# Designing a minibinder against RibD

The surface covered by this binder was the exposed edge of a β-strand, with a proline-containing loop on one side and, on the other, an acidic loop leading into a helix. It belonged to RibD, a riboflavin biosynthesis protein from Alphaproteobacteria. None of the binders was made or tested; all structures and effects on binding were computed predictions.

Target sequence: MSELARVWSESETDFMARALTLARSGLGLTQPNPSVGCVLVKGGEIVGEGRTQAGGRPHAEAVALAMAGRAARGATAFVTLEPCAHTSLRGPACSDSLIAAGVRAVIISVLDPDVRTCGEGAARLRAAGIDVSVGLLADEGEAQIAGFAKRLRTGLPWVHIGVPTPQFDAVLIEGEADGLLAHLTGLGQAGVMRLCLPSGSPAALAAEALGLVDSCDPD

Starting minibinder, 69 residues: QRDDFDFEEFLEDIAEEVADKFGDAKYIVVKVFRPDDDDDDDDDIVTATVLVYTDDGLHEFEYEGYLYQ

The predicted pose of the binder on its target:
Amino acid sequence: MSELARVWSESETDFMARALTLARSGLGLTQPNPSVGCVLVKGGEIVGEGRTQAGGRPHAEAVALAMAGRAARGATAFVTLEPCAHTSLRGPACSDSLIAAGVRAVIISVLDPDVRTCGEGAARLRAAGIDVSVGLLADEGEAQIAGFAKRLRTGLPWVHIGVPTPQFDAVLIEGEADGLLAHLTGLGQAGVMRLCLPSGSPAALAAEALGLVDSCDPD
Amino acid sequence: QRDDFDFEEFLEDIAEEVADKFGDAKYIVVKVFRPDDDDDDDDDIVTATVLVYTDDGLHEFEYEGYLYQ
């Protein structure tokens, strides 16, 4: 069945919503890595779950698989972001870990925003005989990784004007218009994906004037 | 209990500390560390890494706040 035509059950939606809740709890903690959630389900029961740990490792899938142990065999994995297909200096590919654990199916909220690798994790899982579906709760999944995706595409953090919260990777509480773009570029290079500029601050006014703002609080 | 933490006041306190130590800064960036919910030793402490950009370069220090102030 194609990803666009899939009808999701209420239980599938609930399990992905739980994975997205786990991922949300990691926002502000995992830079430069996206916060990801993973829930492993077997027989209608959660057998393992996890999120990207502080600093970016271990990955959500590894945490969930460690919790499930042998119960991961034949489970369905709900993952907020496409598992990577390639081993890197950061460790083994998450798609390979899911294959080795013997999961039967993987349901993905959003694909990898990196155009070089988008769809490769899903393809690797399918080539191993795993049933893969994509797009469950994709709007929320995309919103959660928007800073990761922007930084990947542009090298810049997602710039939000509003009330600062700890779920941002950083808050710029003092700043000036002169050199702001270069400063934001430096923050992105240092791994900041989600940056808050407090409402009404000189930095926020400068970012608005320069057309650098991605989102703001309502009102 | 965490509802009592005023994050904006925490940031204002950091800005005052920076002004006292460094005078006028070009940029002040705060990276907030949130303890894991399972960390029972530090439930009352919020830690931030503060980056201060002045004409003579980048300065970095840790700042601690408490949930019940």

In the starting model, the binder's first strand paired with that edge, forming backbone hydrogen bonds from Ile28 to target Ile173 and Glu174, and from Val30 to target Val171. Phe7 and Leu11, on the binder's first helix, together covered target Pro164, Thr165, Pro166, Val171 and Ile173. Binder Tyr27, Val29 and Tyr53 met the target's helix. A script chose the swaps, and each trial was built on and compared with the best design so far.

## 1. R34V

The swap R34V left predicted affinity about where it was. Arg34, in a binder loop, rested against target Pro166, and valine kept that contact. Elsewhere, binder Tyr27 lost its hydrogen bond and packing with target Glu176, at no evident cost. A small nonpolar side chain apparently served as well as arginine beside the proline. The starting design was retained.

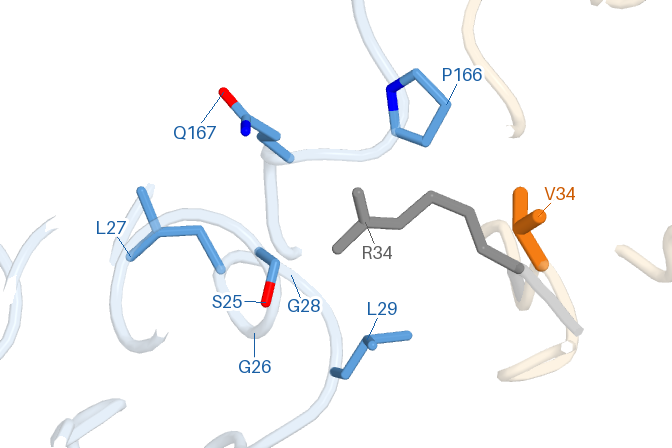
R34V near target Leu29 and Pro166, with the old side chain in gray, the new one in orange and target residues in blue. Throughout, dashed lines are the polar contacts of just the one model drawn; the text goes by what most predictions agree on, which may be fewer bonds.

## 2. E8K, L11A and I28F

Modeling suggested that E8K, L11A and I28F together loosened binding greatly. In the binder's helix, Glu8 had only grazed the target, while Leu11 had lain against target Pro164 and Ile173. Ile28 had sat in the paired strand. The variant could not be placed reliably, so its contacts were unknown. Alanine may have left a hollow, or phenylalanine may have crowded the strand, but no swap could be blamed individually. All were dropped.

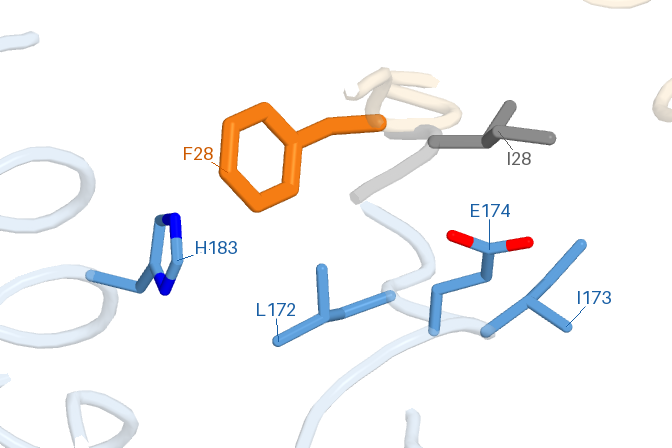
I28F beside target Leu172, Ile173, Glu174 and His183.

## 3. V30F, K31H and R34K

When introduced together, V30F, K31H and R34K severely impaired predicted binding. Binder Val30 had bonded to the backbone of target Val171 and leaned on Ile173. Binder Lys31 had made only glancing contacts, and Arg34 had touched target Pro166. No dependable arrangement of the new complex emerged. A bulky ring within the strand pairing was a plausible cause, though it was not tried alone. The set was discarded.

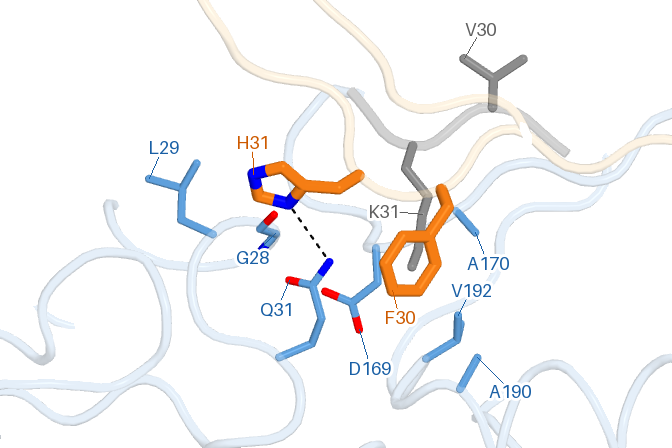
K31H and V30F near target Gln31, Asp169, Ala170 and Val192.

## 4. I28V

The swap I28V improved predicted affinity. Valine, one carbon smaller than isoleucine, preserved both the backbone hydrogen bonds and the packing with target Ile173 and Glu174, while binder Leu11 gained contact with target Val171. Both side chains are β-branched and suit a strand, so the smaller one may simply have let the neighboring helix settle closer. Val28 was carried forward.

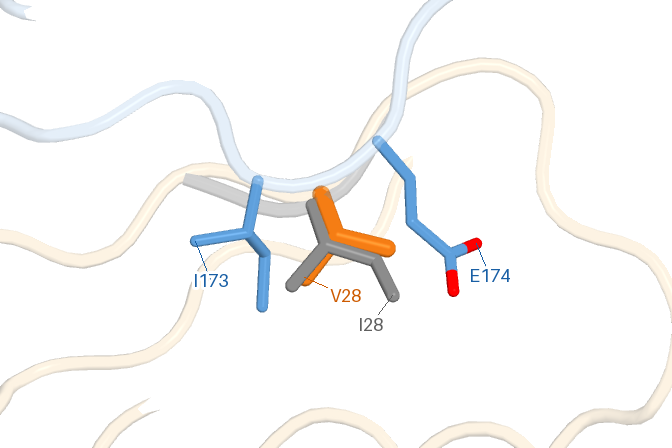
I28V beside target Ile173 and Glu174.

## 5. R2W, Y27F and Y53W

The modeled complex suggested that R2W, Y27F and Y53W tightened binding relative to the best design so far. Near the binder's N-terminus, Arg2 had lacked a stable partner, whereas Trp2 reached target Pro166. In the second strand, Trp53 kept tyrosine's contact with target His183.

Binder Tyr27 had hydrogen-bonded to the backbone of target Glu176, Asp178 and Leu180. Phe27 gave up those bonds and the contact with target Leu172, but stayed against Gly175, Glu176, Leu180 and His183 and added Gly179. Binder Lys26 also slipped away from target Glu176. The hydroxyl therefore seemed dispensable, and aromatic rings often stack well on proline, but the gain could not be assigned to one swap. All three were kept.

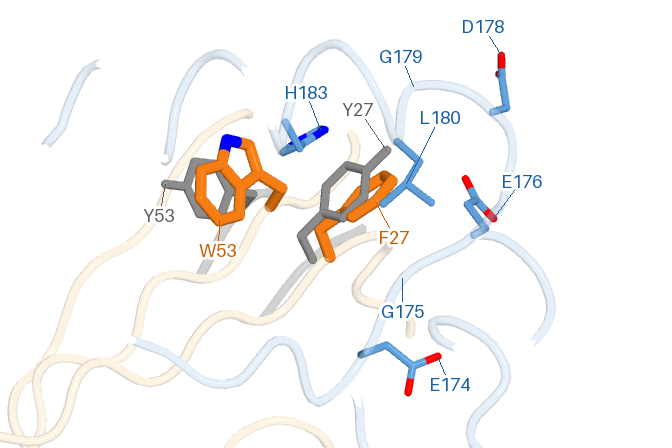
Y27F and Y53W near target Glu176, Gly179, Leu180 and His183.

## 6. R34Q, D44T and L58F

In this binder, R34Q, D44T and L58F had little effect on predicted binding. By this stage, binder Arg34 hydrogen-bonded to the backbone of target Ser25 and Leu27 and touched Leu29 and Pro166. Glutamine retained only the Leu29 contact, while binder Lys26 regained target Glu176. Binder positions 44, in a loop, and 58, in the third strand, stayed clear of the interface. Arginine's hydrogen bonds seemed to add little. The swaps were not adopted.

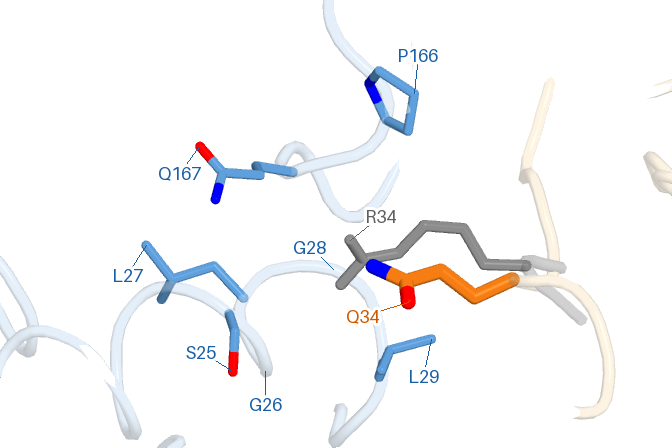
R34Q near target Ser25, Leu27, Leu29 and Pro166.

## 7. K21R

With K21R, predicted affinity stayed much the same. This swap in the binder's helix preserved the positive charge, and neither side chain had a lasting contact with the target. Lys21 remained.

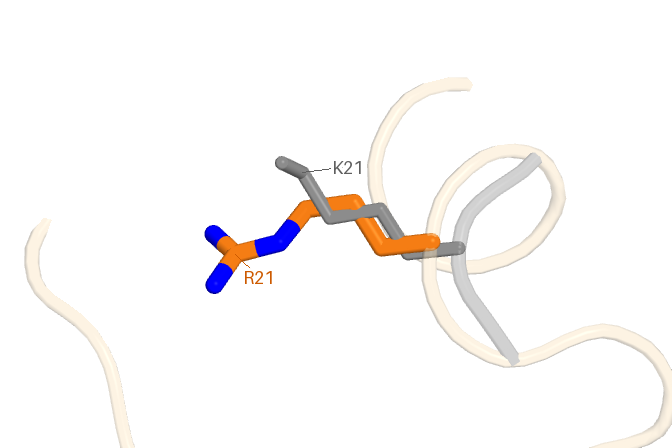
K21R, with no target residue close enough to be drawn.

## 8. W2F, F27A and R34Y

Modeling indicated that W2F, F27A and R34Y loosened binding sharply. Binder Phe2 lost tryptophan's contact with target Pro166. Ala27 touched only target His183, leaving Gly175, Glu176, Gly179 and Leu180 behind. Binder Tyr34 kept target Pro166 but none of arginine's other partners. Removing the ring at position 27 was a likely contributor, although the other swaps could have shared the cost. None was retained.

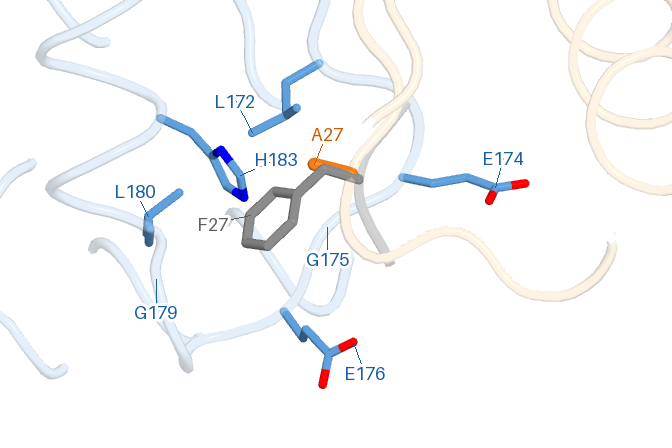
F27A near target Gly175, Glu176, Leu180 and His183.

## 9. D3E

Introducing D3E made no appreciable difference to predicted binding. The swap lengthened an acidic side chain in the binder's N-terminal loop, but neither version engaged the target consistently. Asp3 stayed.

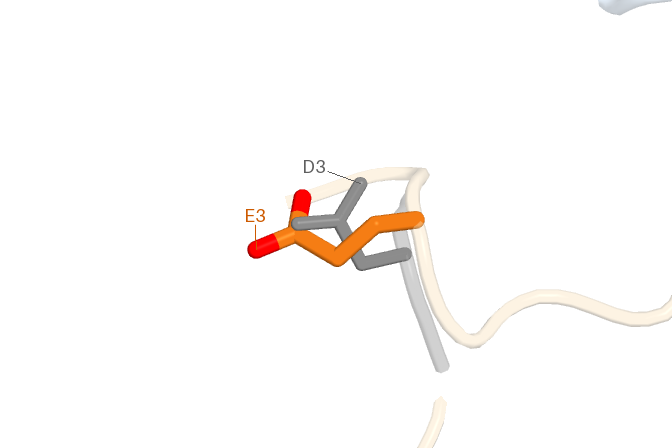
D3E, with no target residue near enough to show.

## 10. E64S

The swap E64S left expected affinity essentially as it was. It removed a charge from the binder's third strand, where neither glutamate nor serine held on to the target. It was not carried forward.

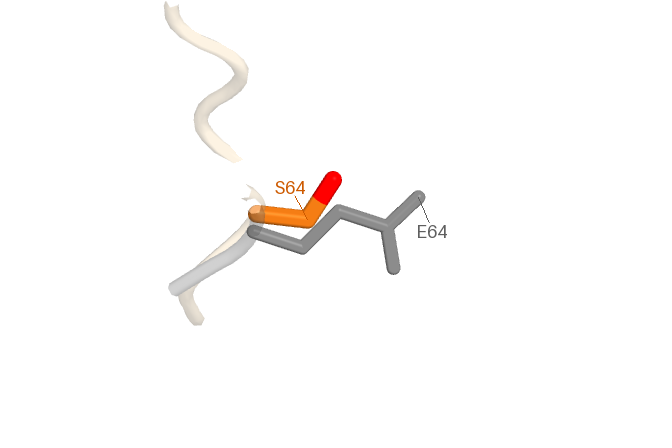
E64S, with no target residue within drawing range.

## 11. L11F, V28I and V29K

The calculations suggested that L11F, V28I and V29K made binding far looser. Binder Leu11 had fitted against target Pro164, Val171 and Ile173, Val28 had paired with the target strand, and Val29 had met target Leu187. The variant's position on the target was uncertain. V28I undid an earlier gain, and the other swaps may have added crowding and put a charge against a nonpolar surface. Their effects could not be separated, and all were dropped.

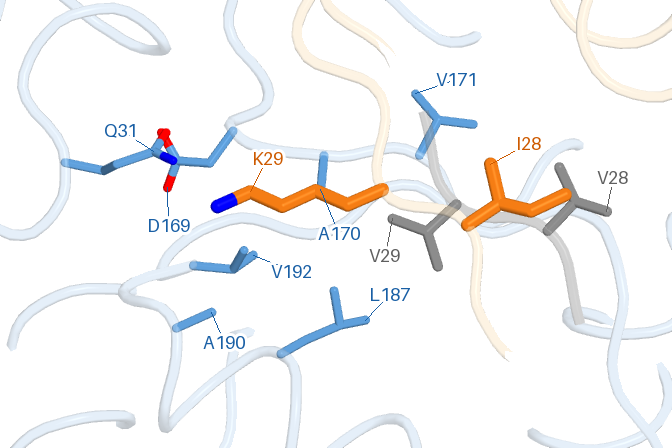
V29K and V28I near target Ala170, Val171 and Leu187.

## 12. V29I

When placed in this binder, V29I had almost no effect on predicted binding. Isoleucine kept this strand position's contact with target Leu187 and also reached Leu172. There was apparently room for another carbon, but the added contact brought no clear benefit. Val29 was retained.

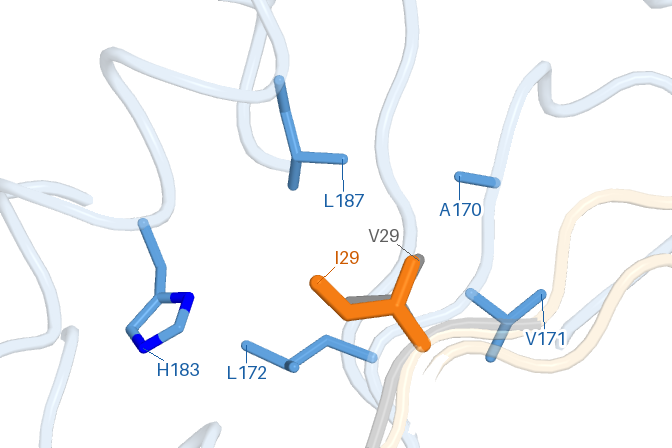
V29I near target Leu172, His183 and Leu187.

## 13. F27M

The swap F27M weakened predicted affinity. Methionine touched target Leu172 and His183 but lost Gly175, Glu176, Gly179 and Leu180. Although binder Phe5 gained target Pro166, Leu11 lost target Val171, and Arg34 lost its hydrogen bonds to target Ser25 and Leu27. This single swap suggested that a flat, rigid ring filled the junction of the target's loop and helix better than a flexible chain. Phe27 stayed.

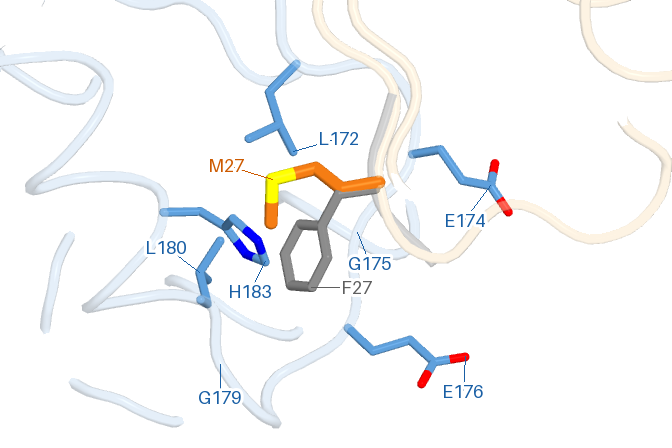
F27M near target Leu172, Gly175, Leu180 and His183.

## 14. K26W, V28Q and R34D

Modeling suggested that K26W, V28Q and R34D greatly loosened binding. Binder Lys26 had only brushed the target's acidic loop, Val28 had lain against target Ile173 and Glu174, and Arg34 had bonded to the target backbone. The new complex was too uncertain for its contacts to be read. Polar glutamine may have suited target Ile173 poorly, but the bulky tryptophan or the charge reversal could also have mattered. The set was rejected.

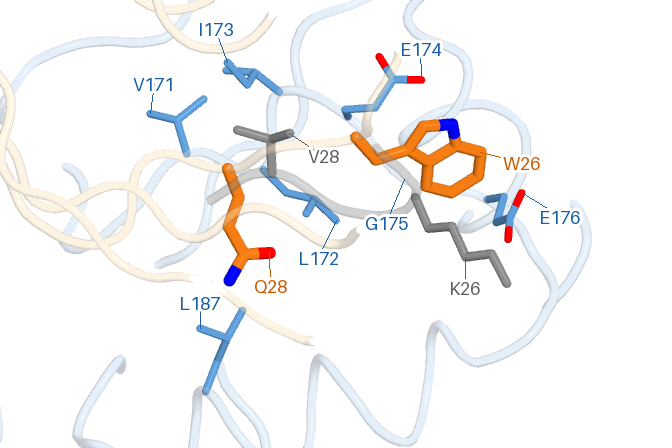
V28Q and K26W, laid onto the earlier design's pose, near target Ile173, Glu174 and Glu176.

## 15. F7L

Once introduced, F7L left predicted binding nearly unchanged. From the binder's helix, leucine still covered target Pro164, Thr165 and Pro166, although it no longer reached Val171. This patch appeared to accept a nonpolar side chain with or without a ring. Phe7 was kept.

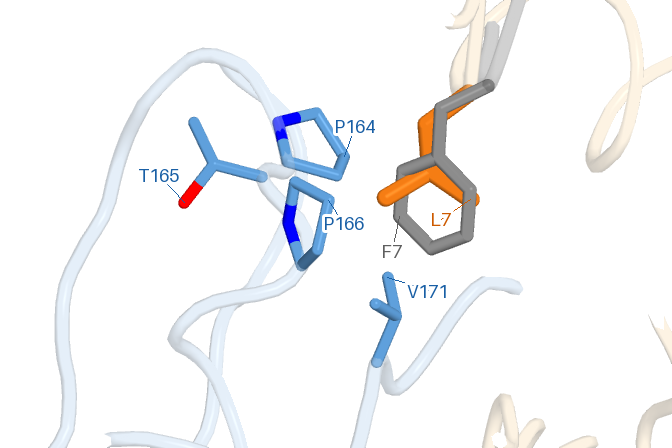
F7L beside target Pro164, Thr165, Pro166 and Val171.

## 16. K26R

With K26R, computed affinity remained about level. Lysine, in the binder's first strand, had scarcely met the target. Arginine lay against target Glu176, formed salt bridges with Glu176 and Asp178, and hydrogen-bonded to the Asp178 backbone. Binder Phe27 also gained target Leu172. The cost of stripping water from the charges and ordering a long side chain may have offset these interactions. Lys26 remained.

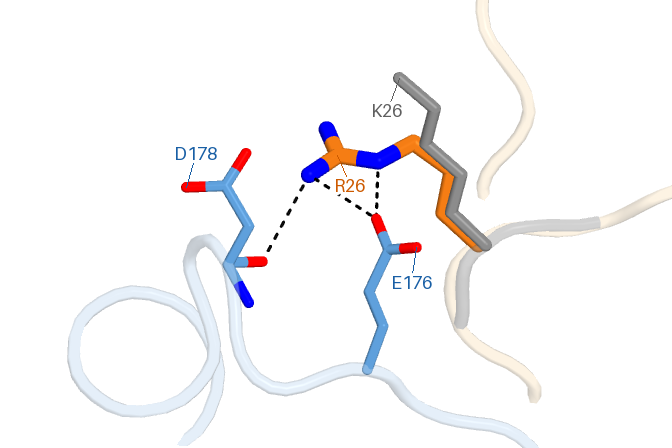
K26R beside target Glu176 and Asp178.

## 17. R34W

The modeled complex suggested that R34W loosened binding. Tryptophan kept the binder loop against target Leu29 and Pro166 but lost the hydrogen bonds to Ser25 and Leu27, while binder Phe27 gained target Leu172. The glutamine variant had lost the same bonds without penalty, and valine had been tolerated earlier, so the contacts alone did not explain the decline. Tryptophan's bulk may have strained the loop. Arg34 stayed.

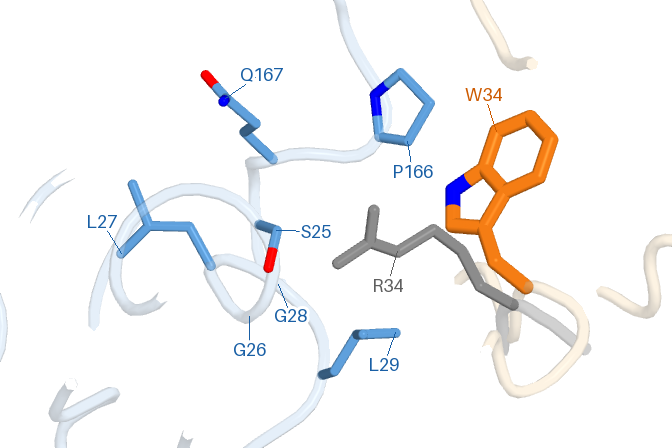
R34W near target Ser25, Leu27, Leu29 and Pro166.

## 18. V32D

When introduced into this binder, V32D improved predicted binding. Val32, in the loop just beyond the first strand, had only skimmed target Gly28 and Asp169. Aspartate hydrogen-bonded to target Gln31, and its backbone paired with that of target Asp169. Nearby, binder Val29, Lys31 and Phe33 gained contacts with target Leu172, Ala170 and Pro166, respectively. Binder Arg34 let go of target Ser25, Leu27 and Pro166 and bonded instead to the backbone of Gly28 and Leu29. A short polar side chain probably suited this polar spot and helped the strand pairing extend. Asp32 was kept.

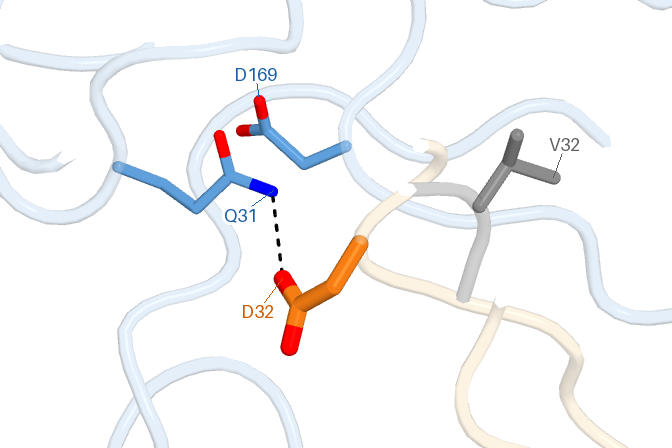
V32D beside target Gln31 and Asp169.

## What this target wanted from a binder

The best design overall carried R2W, Y27F, I28V, V32D and Y53W. It was predicted to bind far better than the start, and its interface was modeled with confidence.

Final sequence: QWDDFDFEEFLEDIAEEVADKFGDAKFVVVKDFRPDDDDDDDDDIVTATVLVWTDDGLHEFEYEGYLYQ

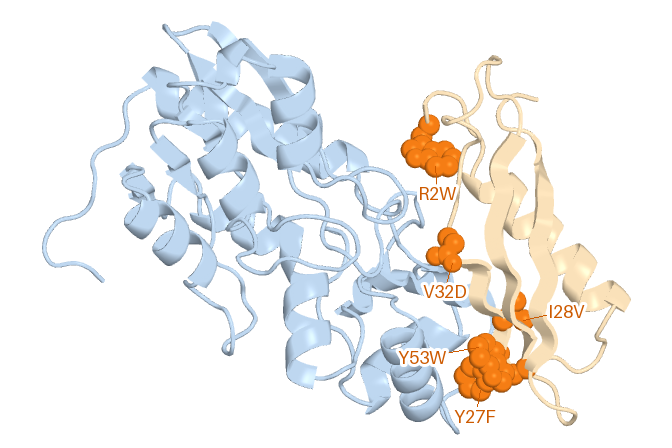
The whole final complex, with the target in pale blue, the binder in pale orange and side chains that differ from the start as orange spheres.

The predictions favored a binder strand paired with the target's exposed edge. Compact, β-branched valines at binder positions 28 and 30 lay against target Ile173, valine or isoleucine at 29 faced target Leu187, and aspartate at 32 extended the pairing while bonding to target Gln31.

On one flank, they favored an aromatic ring at binder position 27 against target Leu180, His183 and the preceding loop, with binder Trp53 also meeting that histidine. On the other, the binder's nonpolar Trp2, Phe7, Leu11 and Phe33 covered the patch around target Pro164, Pro166 and Val171, and leucine served about as well at position 7.

The predictions argued against replacing the ring at binder position 27 or putting tryptophan at 34. Less certainly, because those swaps came in groups, they disfavored bulky or polar side chains at 28 to 30 and large changes in size at 11. Swaps away from the interface, and added salt bridges at its rim, brought no predicted gain.